# Substitutions in a minibinder against Niabella aldehyde dehydrogenase

The target was aldehyde dehydrogenase from Niabella, possibly a single domain of it.

Target sequence: MVYHNFIDLLNDLIRINNDRIAGYEKAVAELKEEQDNYLKSIFGKMIIISHDHNTDLARLVDFLGGEATTGTTGAGKLYRLWLDVKTIFTGITDKRTVLEVAEKVESAARNAYKEALNEPGLPDELSNLLIAQEATLTESEHQIRALRNASSG

Starting binder sequence: MIRYSREDLRAARDRIRALVKKYNLDFTPEVRRKLKKIDDRIESEPSEDVFNLLLRLFLQVRRRIDERARR

Computed backbone of the complex, before any changes:
């Protein structure tokens, strides 16, 4: 299959987004107080964005003749860059640090998209979809950073 | 370097045709017309432009399938 490199990159992004979903779901489950409702809504937004992004990424994989991933087996170069952030994200037990970690999570996910966009020979229509998803992650990172800055006071 | 062989472009077209058939979109004149133009270009000038046309059509087909599922 000629498009193996593209399929590998797209599946890495799917893996990263699955990890984001799992981590944000866990973080939401730990936020039980009424004063946390706005934060829960922001994390819920990140979960929805991640699912929507993966729907489109899986369609691109299907178009290329590949199979969209369900796990981390055979993870490629983008996912390996993500592993350090994943470790931090899965270790969160403290509400005070959750925004700092979330900001790192969104930043690392955005950087994985930027690295994917550096792939040589990426067709314009693949690039356009990834650019749009990266732009959405830029907004997510800025929103988390603003919440973190307001909290740190 | 990625090359846009006729074989690879035909495979992508065939995946689109399978979706169109599976979801009964075969009778959409717009989709049929677009596939005909793409078929001709696959044979005469396989290129990144043809790849991009196929991908745009594929995404349009997927969007129509999604809209039906919401109802």
């Amino acid at each position: 299959m000629v498009y193996h490199n593209f399929i590998d990159l797209l599946n890495d992004l799917i893996r990263i987004n699955n990890d984001r979903i799992a981590g944000y779901e866990k973080a939401v489950a730990e936020l039980k107080e009424e004063q946390d409702n706005y934060l829960k809504s922001i994390f819920g937004k990140m979960i929805i964005i991640s699912h929507d992004h993966n729907t489109d990424l899986a369609r691109l994989v299907d178009f290329l003749g590949g199979e969209a991933t369900t796990g981390t087996t055979g993870a490629g170069k983008l996912y390996r860059l993500w592993l350090d952030v994943k470790t931090i994200f899965t270790g969160i037990t403290d509400k005070r640090t959750v925004l700092e970690v979330a900001e790192k999570v969104e930043s690392a996910a955005r950087n994985a998209y930027k690295e994917a966009l550096n792939e040589p020979g990426l067709p314009d229509e693949l690039s356009n979809l990834l650019i749009a998803q990266e732009a959405t992650l830029t907004e997510s990172e800025h929103q988390i950073r603003a919440l973190r800055n307001a909290s740190s006071g | 370097m990625i090359r846009y062989s006729r074989e690879d472009l035909r495979a992508a077209r065939d995946r689109i045709r399978a979706l169109v058939k599976k979801y009964n979109l075969d009778f959409t004149p717009e989709v049929r017309r677009k596939l005909k133009k793409i078929d001709d270009r696959i044979e005469s000038e396989p290129s990144e432009d043809v790849f991009n046309l196929l991908l745009r059509l594929f995404l349009q087909v997927r969007r129509r399938i999604d809209e039906r599922a919401r109802r």

All structures and binding effects described here were computed predictions, not measurements.

1. The first trial combined S5M, at a binder loop position without steady target contact, with A12L in helix 1, where alanine had touched target F63. Following these substitutions, the complex showed improved predicted binding, and the variant became the current lead. L12 reached target Y3 and L64 as well as F63, while M5 made no lasting contact. Fuller coverage of this hydrophobic patch was the likely reason, although neither change was tested alone.

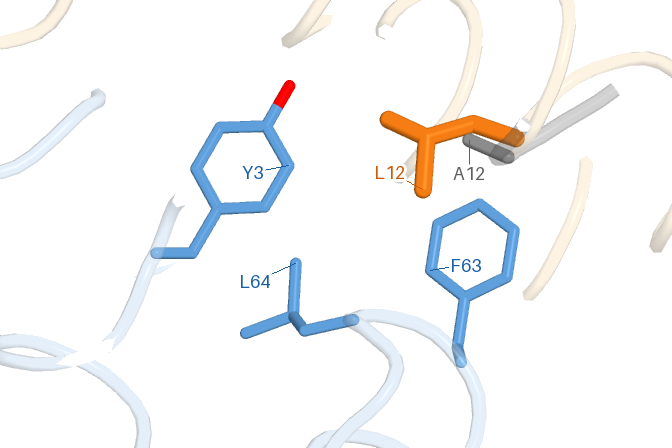
A12L beside target Y3, F63 and L64, with the old side chain gray, the new one orange and target residues blue. These views use one predicted model apiece and draw its polar contacts as dashes; the text goes by what most predictions agree on, which may be fewer bonds.

2. R15D replaced an arginine that lay against target F63 and hydrogen-bonded to its backbone, while E48M replaced a helix 3 glutamate resting on target P123 near the like-charged D124. Judged against the current lead, the pair conferred greatly diminished predicted binding. No reliable pose emerged. Aspartate could not donate arginine's hydrogen bond, which may have contributed.

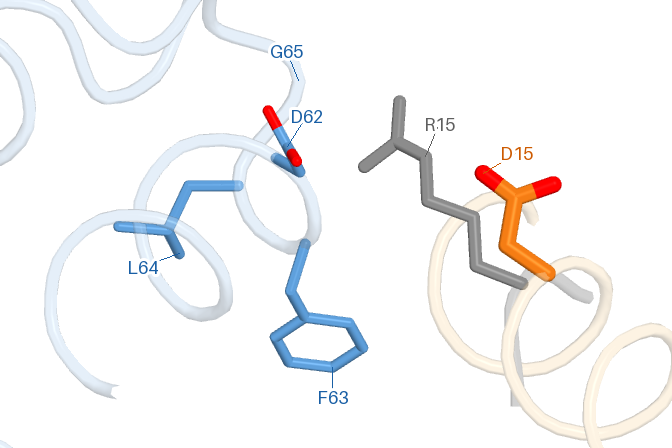
R15D, overlaid on the earlier pose, with target D62, F63, L64 and G65.

3. D66Q removed the charge from a helix 3 aspartate that formed a salt bridge with target R59. The binder carrying it fell far short of the current lead in predicted binding. Q66 found no steady partner. Because the substitution stood alone, it suggested that the ion pair mattered and that a neutral amide could not replace it.

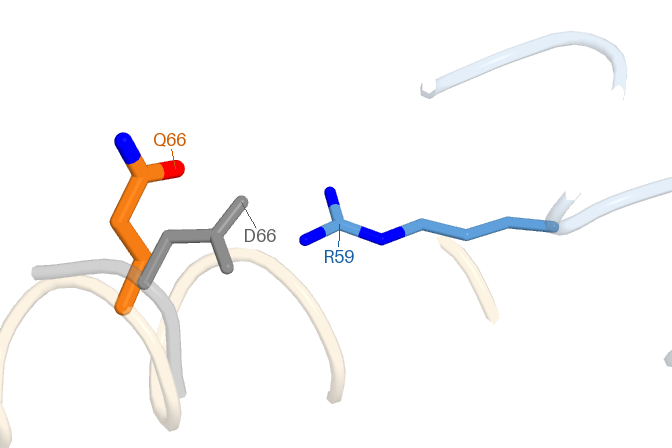
D66Q with target R59.

4. N52Y and R56Y altered neighboring turns of helix 3. Binder N52 had hydrogen-bonded to the backbone of target D124 and E125, and binder R56 had paired with the E125 carboxylate. When introduced together, the tyrosines severely impaired predicted binding. The complex could not be modelled with confidence, perhaps because bulky, neutral rings suited this acidic spot poorly.

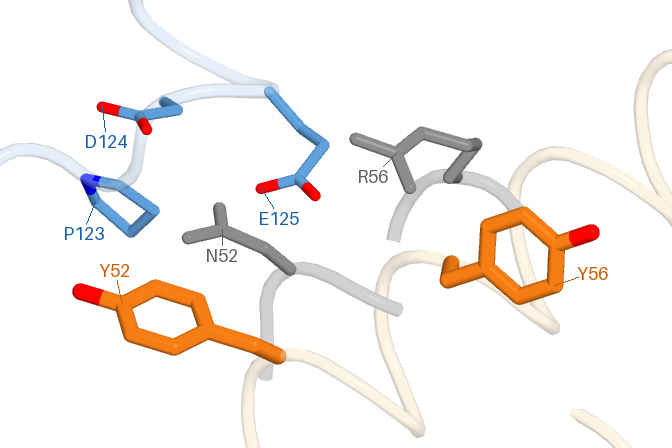
N52Y and R56Y with target P123, D124 and E125.

5. D8T changed a helix 1 residue that grazed target V2 and Y3, and E48N shortened the side chain resting on target P123. Following these substitutions, predicted binding was much weaker. T8 lay against Y3, but N48 lost steady contact, and binder I2 left target F6. These losses may have outweighed any relief of repulsion from target D124.

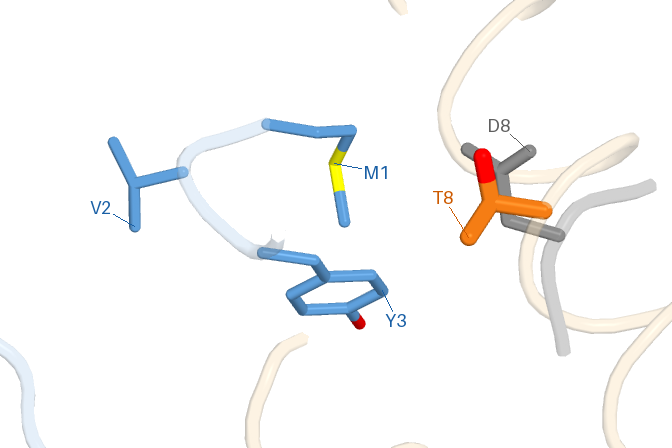
D8T with target M1, V2 and Y3.

6. L12Y enlarged the leucine covering target Y3, F63 and L64, and F58S removed a helix 3 ring lying on target R59 and F63. Relative to the current lead, the pair sharply reduced predicted binding. The binder adopted a different pose, with both new residues hydrogen-bonded to target E25 and Y12 against target I47 and H51. Altering both sides of the F63 contact may have undermined the original arrangement.

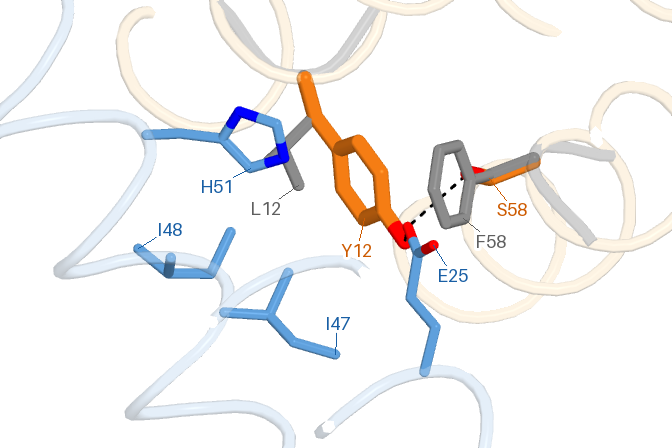
L12Y and F58S, with the old binder overlaid on the new pose, near target E25, I47, I48 and H51.

7. Y4K replaced a binder loop tyrosine that brushed target G121 and P123, and F58P replaced the ring on target R59 and F63. This variant greatly underperformed the current lead in predicted binding. Its placement was uncertain. Proline lacks a backbone amide hydrogen and may have distorted helix 3.

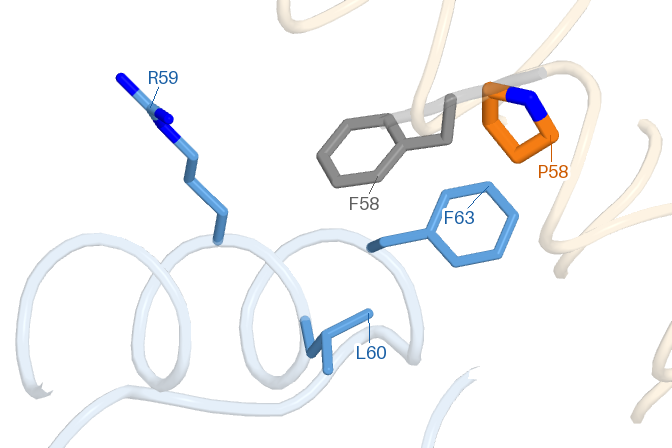
F58P with target R59, L60 and F63.

8. L12F, R56Y and F58V altered the binder's contacts with, respectively, the target's Y3/F63/L64 patch, E125, and R59 and F63. When introduced together, they strongly impaired predicted binding. F12 kept leucine's partners, Y56 touched E125 without a salt bridge, and V58 retained only F63. Binder E48 also left target P123. The lost ion pair was a plausible cause, although additional packing by binder L54, L55 and L59 complicated the picture.

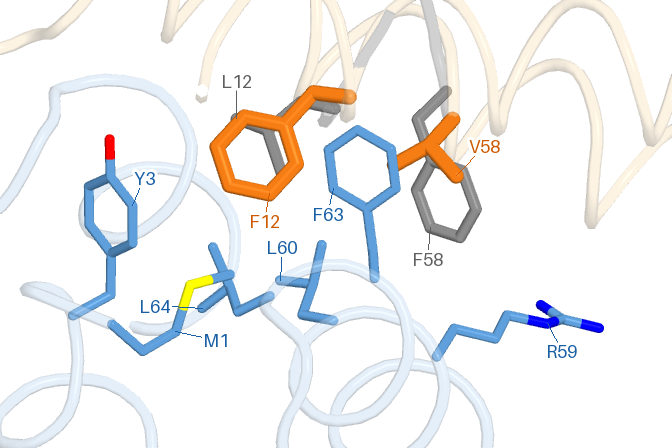
L12F and F58V with target M1, Y3, R59, L60, F63 and L64.

9. L12E introduced a charge where leucine met target Y3, F63 and L64, and E48R reversed the charge beside target P123 and D124. Following these substitutions, the complex showed a large predicted loss of binding. No dependable pose was found. Burying a carboxylate in the hydrophobic patch was probably costly, whatever arginine offered near D124.

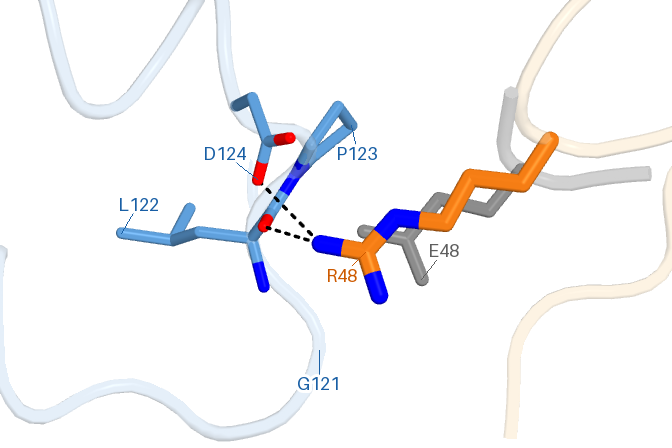
E48R with target G121, L122, P123 and D124.

10. N52M, L54F and R62I all lay in helix 3. Binder N52 had bonded to the target backbone at D124 and E125, L54 had skimmed target F63, and R62 had leaned on the like-charged target R59. Judged against the current lead, the set conferred far poorer predicted binding. The model settled on no convincing arrangement. Methionine, like tyrosine earlier, lacked the asparagine amide, one possible explanation.

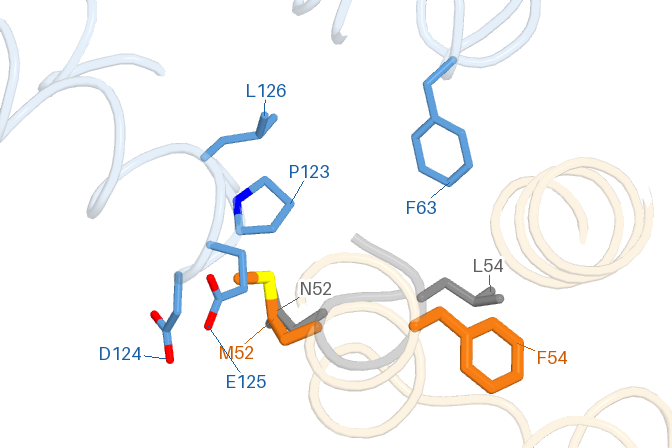
N52M and L54F, overlaid on the earlier pose, with target F63, P123, D124, E125 and L126.

11. L55R replaced a helix 3 leucine nestled against target F63, E125 and L126, while D66A removed the partner of target R59. The binder carrying both ranked far below the current lead in predicted binding. It had no reliable pose. A charge in a largely nonpolar site and the missing salt bridge could each have been responsible.

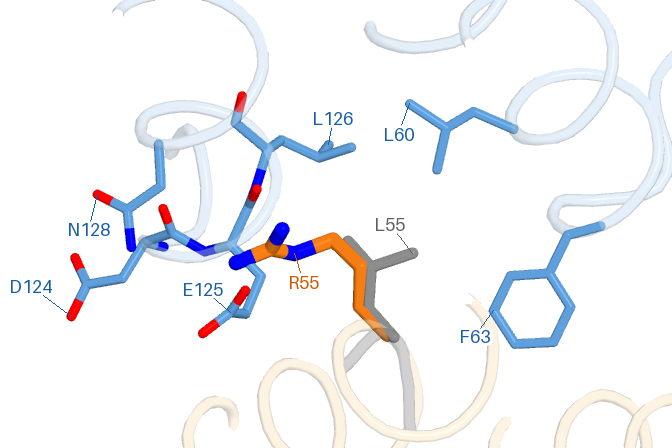
L55R, overlaid on the earlier pose, with target L60, F63, D124, E125, L126 and N128.

12. Y4P and L59M changed binder residues in slight contact with the target, at G121 and P123 and at L60 respectively, while L12I reshaped the side chain on target Y3, F63 and L64. Together they markedly impaired predicted binding. P4 grazed target Y3 and M59 reached target D56 and R59, but I12 held only F63, from which binder R15 and I16 withdrew. The β-branched isoleucine may have fitted the patch less well.

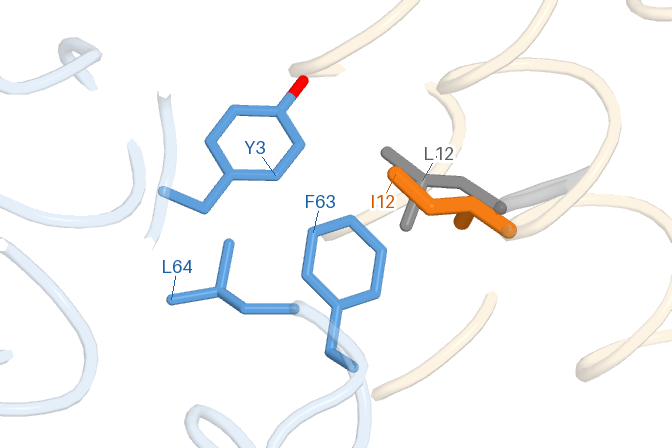
L12I with target Y3, F63 and L64.

13. R62W replaced the binder arginine that lay against target R59. Following this substitution, the complex showed improved predicted binding, and the variant became the current lead. W62 remained against R59. The indole probably helped by removing charge repulsion while offering a broad face suited to a cation–π interaction.

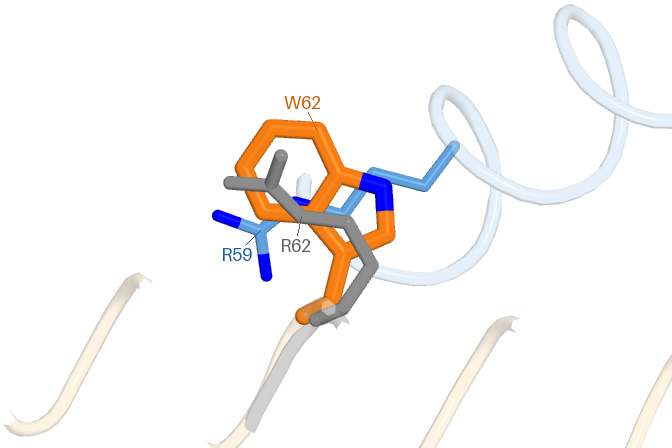
R62W with target R59.

14. I16V trimmed a helix 1 contact with target F63, E48K reversed the charge near target P123 and D124, and W62K removed the ring on target R59. Judged against the current lead, the set conferred greatly diminished predicted binding. This was despite new salt bridges from K48 to target D124 and from binder K62 and R15 to target D62. V16 scarcely reached F63, and K62 returned a positive charge beside R59, which together may have outweighed those gains.

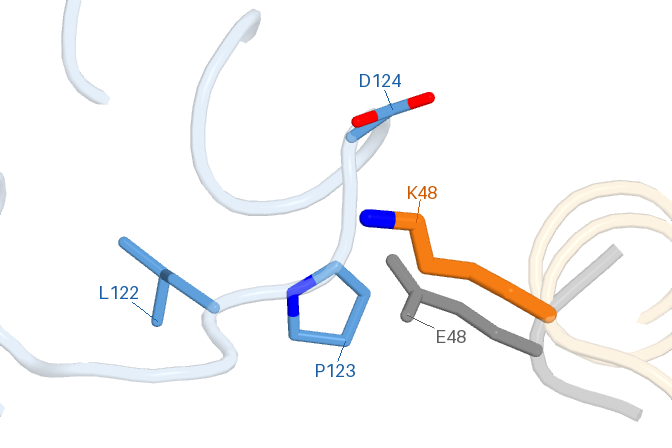
E48K with target L122, P123 and D124.

15. L55V, F58N and L59R remodelled the middle of helix 3. Binder L55 had contacted target L60, F63, E125 and L126, F58 had covered target R59 and F63, and L59 had touched target L129. This variant outperformed the current lead in predicted binding and took its place. V55 kept all its partners except L60, N58 retained F63, and the binder's new R59 only brushed target D56 and L129. Binder F51 gained target L126, but the otherwise thinner contacts did not readily explain the improvement, and no substitution could be credited individually.

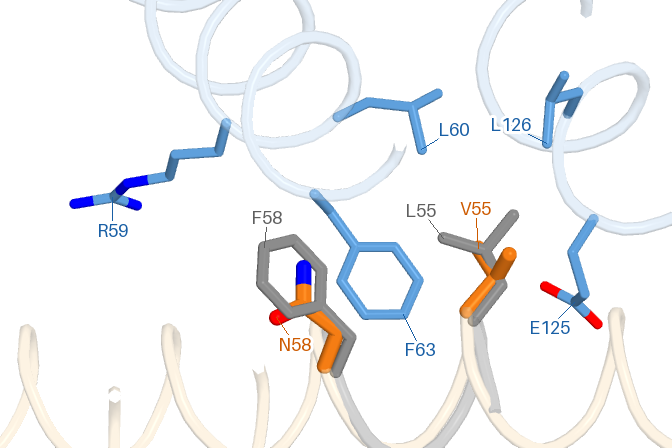
L55V and F58N with target R59, L60, F63, E125 and L126.

16. F51L replaced a helix 3 ring spanning target Y3, L64, P123 and L126. When introduced into the current lead, it impaired predicted binding. L51 kept only Y3 and P123, and binder E48 lost its hold on P123. Leucine was apparently too small to fill this hydrophobic site.

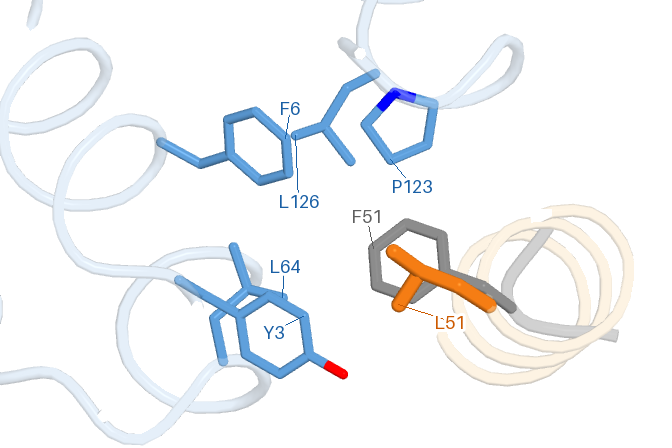
F51L with target Y3, F6, L64, P123 and L126.

17. L9E changed a helix 1 leucine in marginal contact with target Y3. Following this substitution, predicted binding fell steeply. E9 still grazed Y3, and binder D8 moved against it, so the contacts did not account for the loss. The charge may have disturbed the binder's own hydrophobic packing.

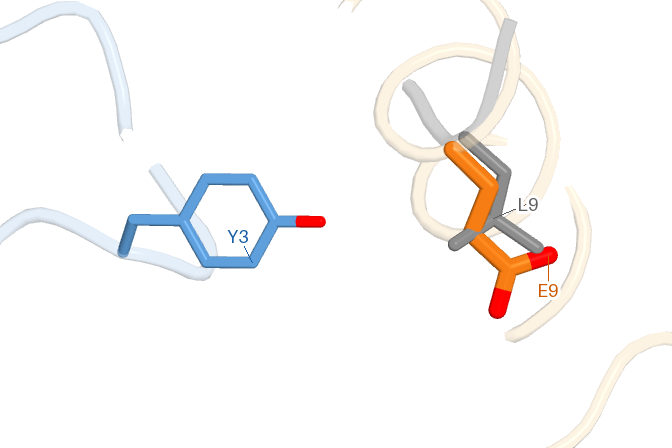
L9E with target Y3.

18. Y4F removed a hydroxyl from the binder loop residue skimming target Y3, G121 and P123, and F51H altered the ring among target Y3, L64, P123 and L126. Against the current lead, the pair conferred much weaker predicted binding. No trustworthy pose resulted. As with F51L, a smaller side chain, here also polar, probably served the site poorly.

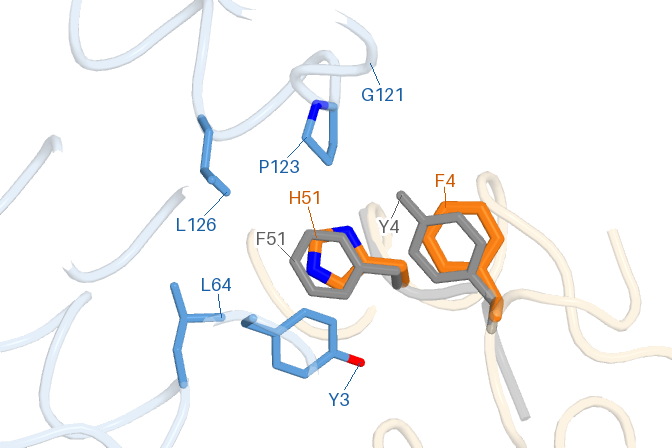
F51H and Y4F, overlaid on the earlier pose, with target Y3, L64, G121, P123 and L126.

The best design came from trial 15 and carried S5M, A12L, L55V, F58N, L59R and R62W. It had a confidently modelled interface and far better predicted binding than the starting binder.

Final binder sequence: MIRYMREDLRALRDRIRALVKKYNLDFTPEVRRKLKKIDDRIESEPSEDVFNLLVRLNRQVWRRIDERARR

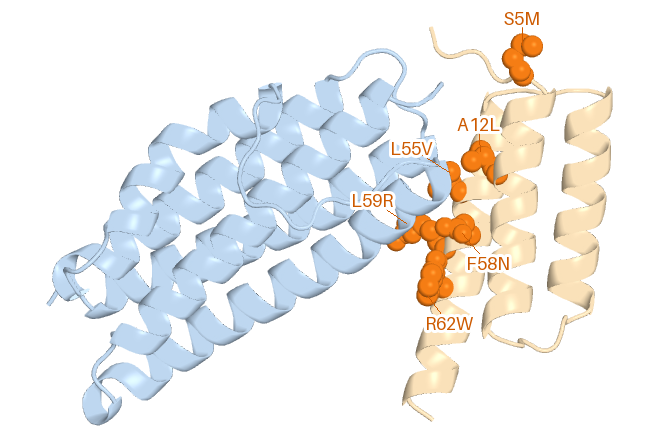
The final complex, with the target pale blue, the binder pale orange and side chains differing from the start as orange spheres.

The predictions favored nonpolar coverage of the target surface formed by Y3, F63, L64, P123 and L126. On the binder, this meant phenylalanine at 51, leucine at 12, and aliphatic residues at 16 and 55, with R15 bonded to the backbone of target F63. Position 58 did not need a ring, at least alongside V55 and binder R59.

Around that center, the predictions favored binder N52 and R56 against target D124 and E125, and tryptophan at 62 with aspartate at 66 against target R59. Single substitutions supported F51, W62, D66 and L9, whereas the other preferences were inferred from combined changes and contacts. The changes to avoid were a smaller residue at 51, loss of the charge at 66, glutamate at 9 and, less certainly, charges at 12 or 55 and proline within helix 3. Every variant that replaced E48 also fared poorly, despite its nearness to target D124, although each carried other substitutions.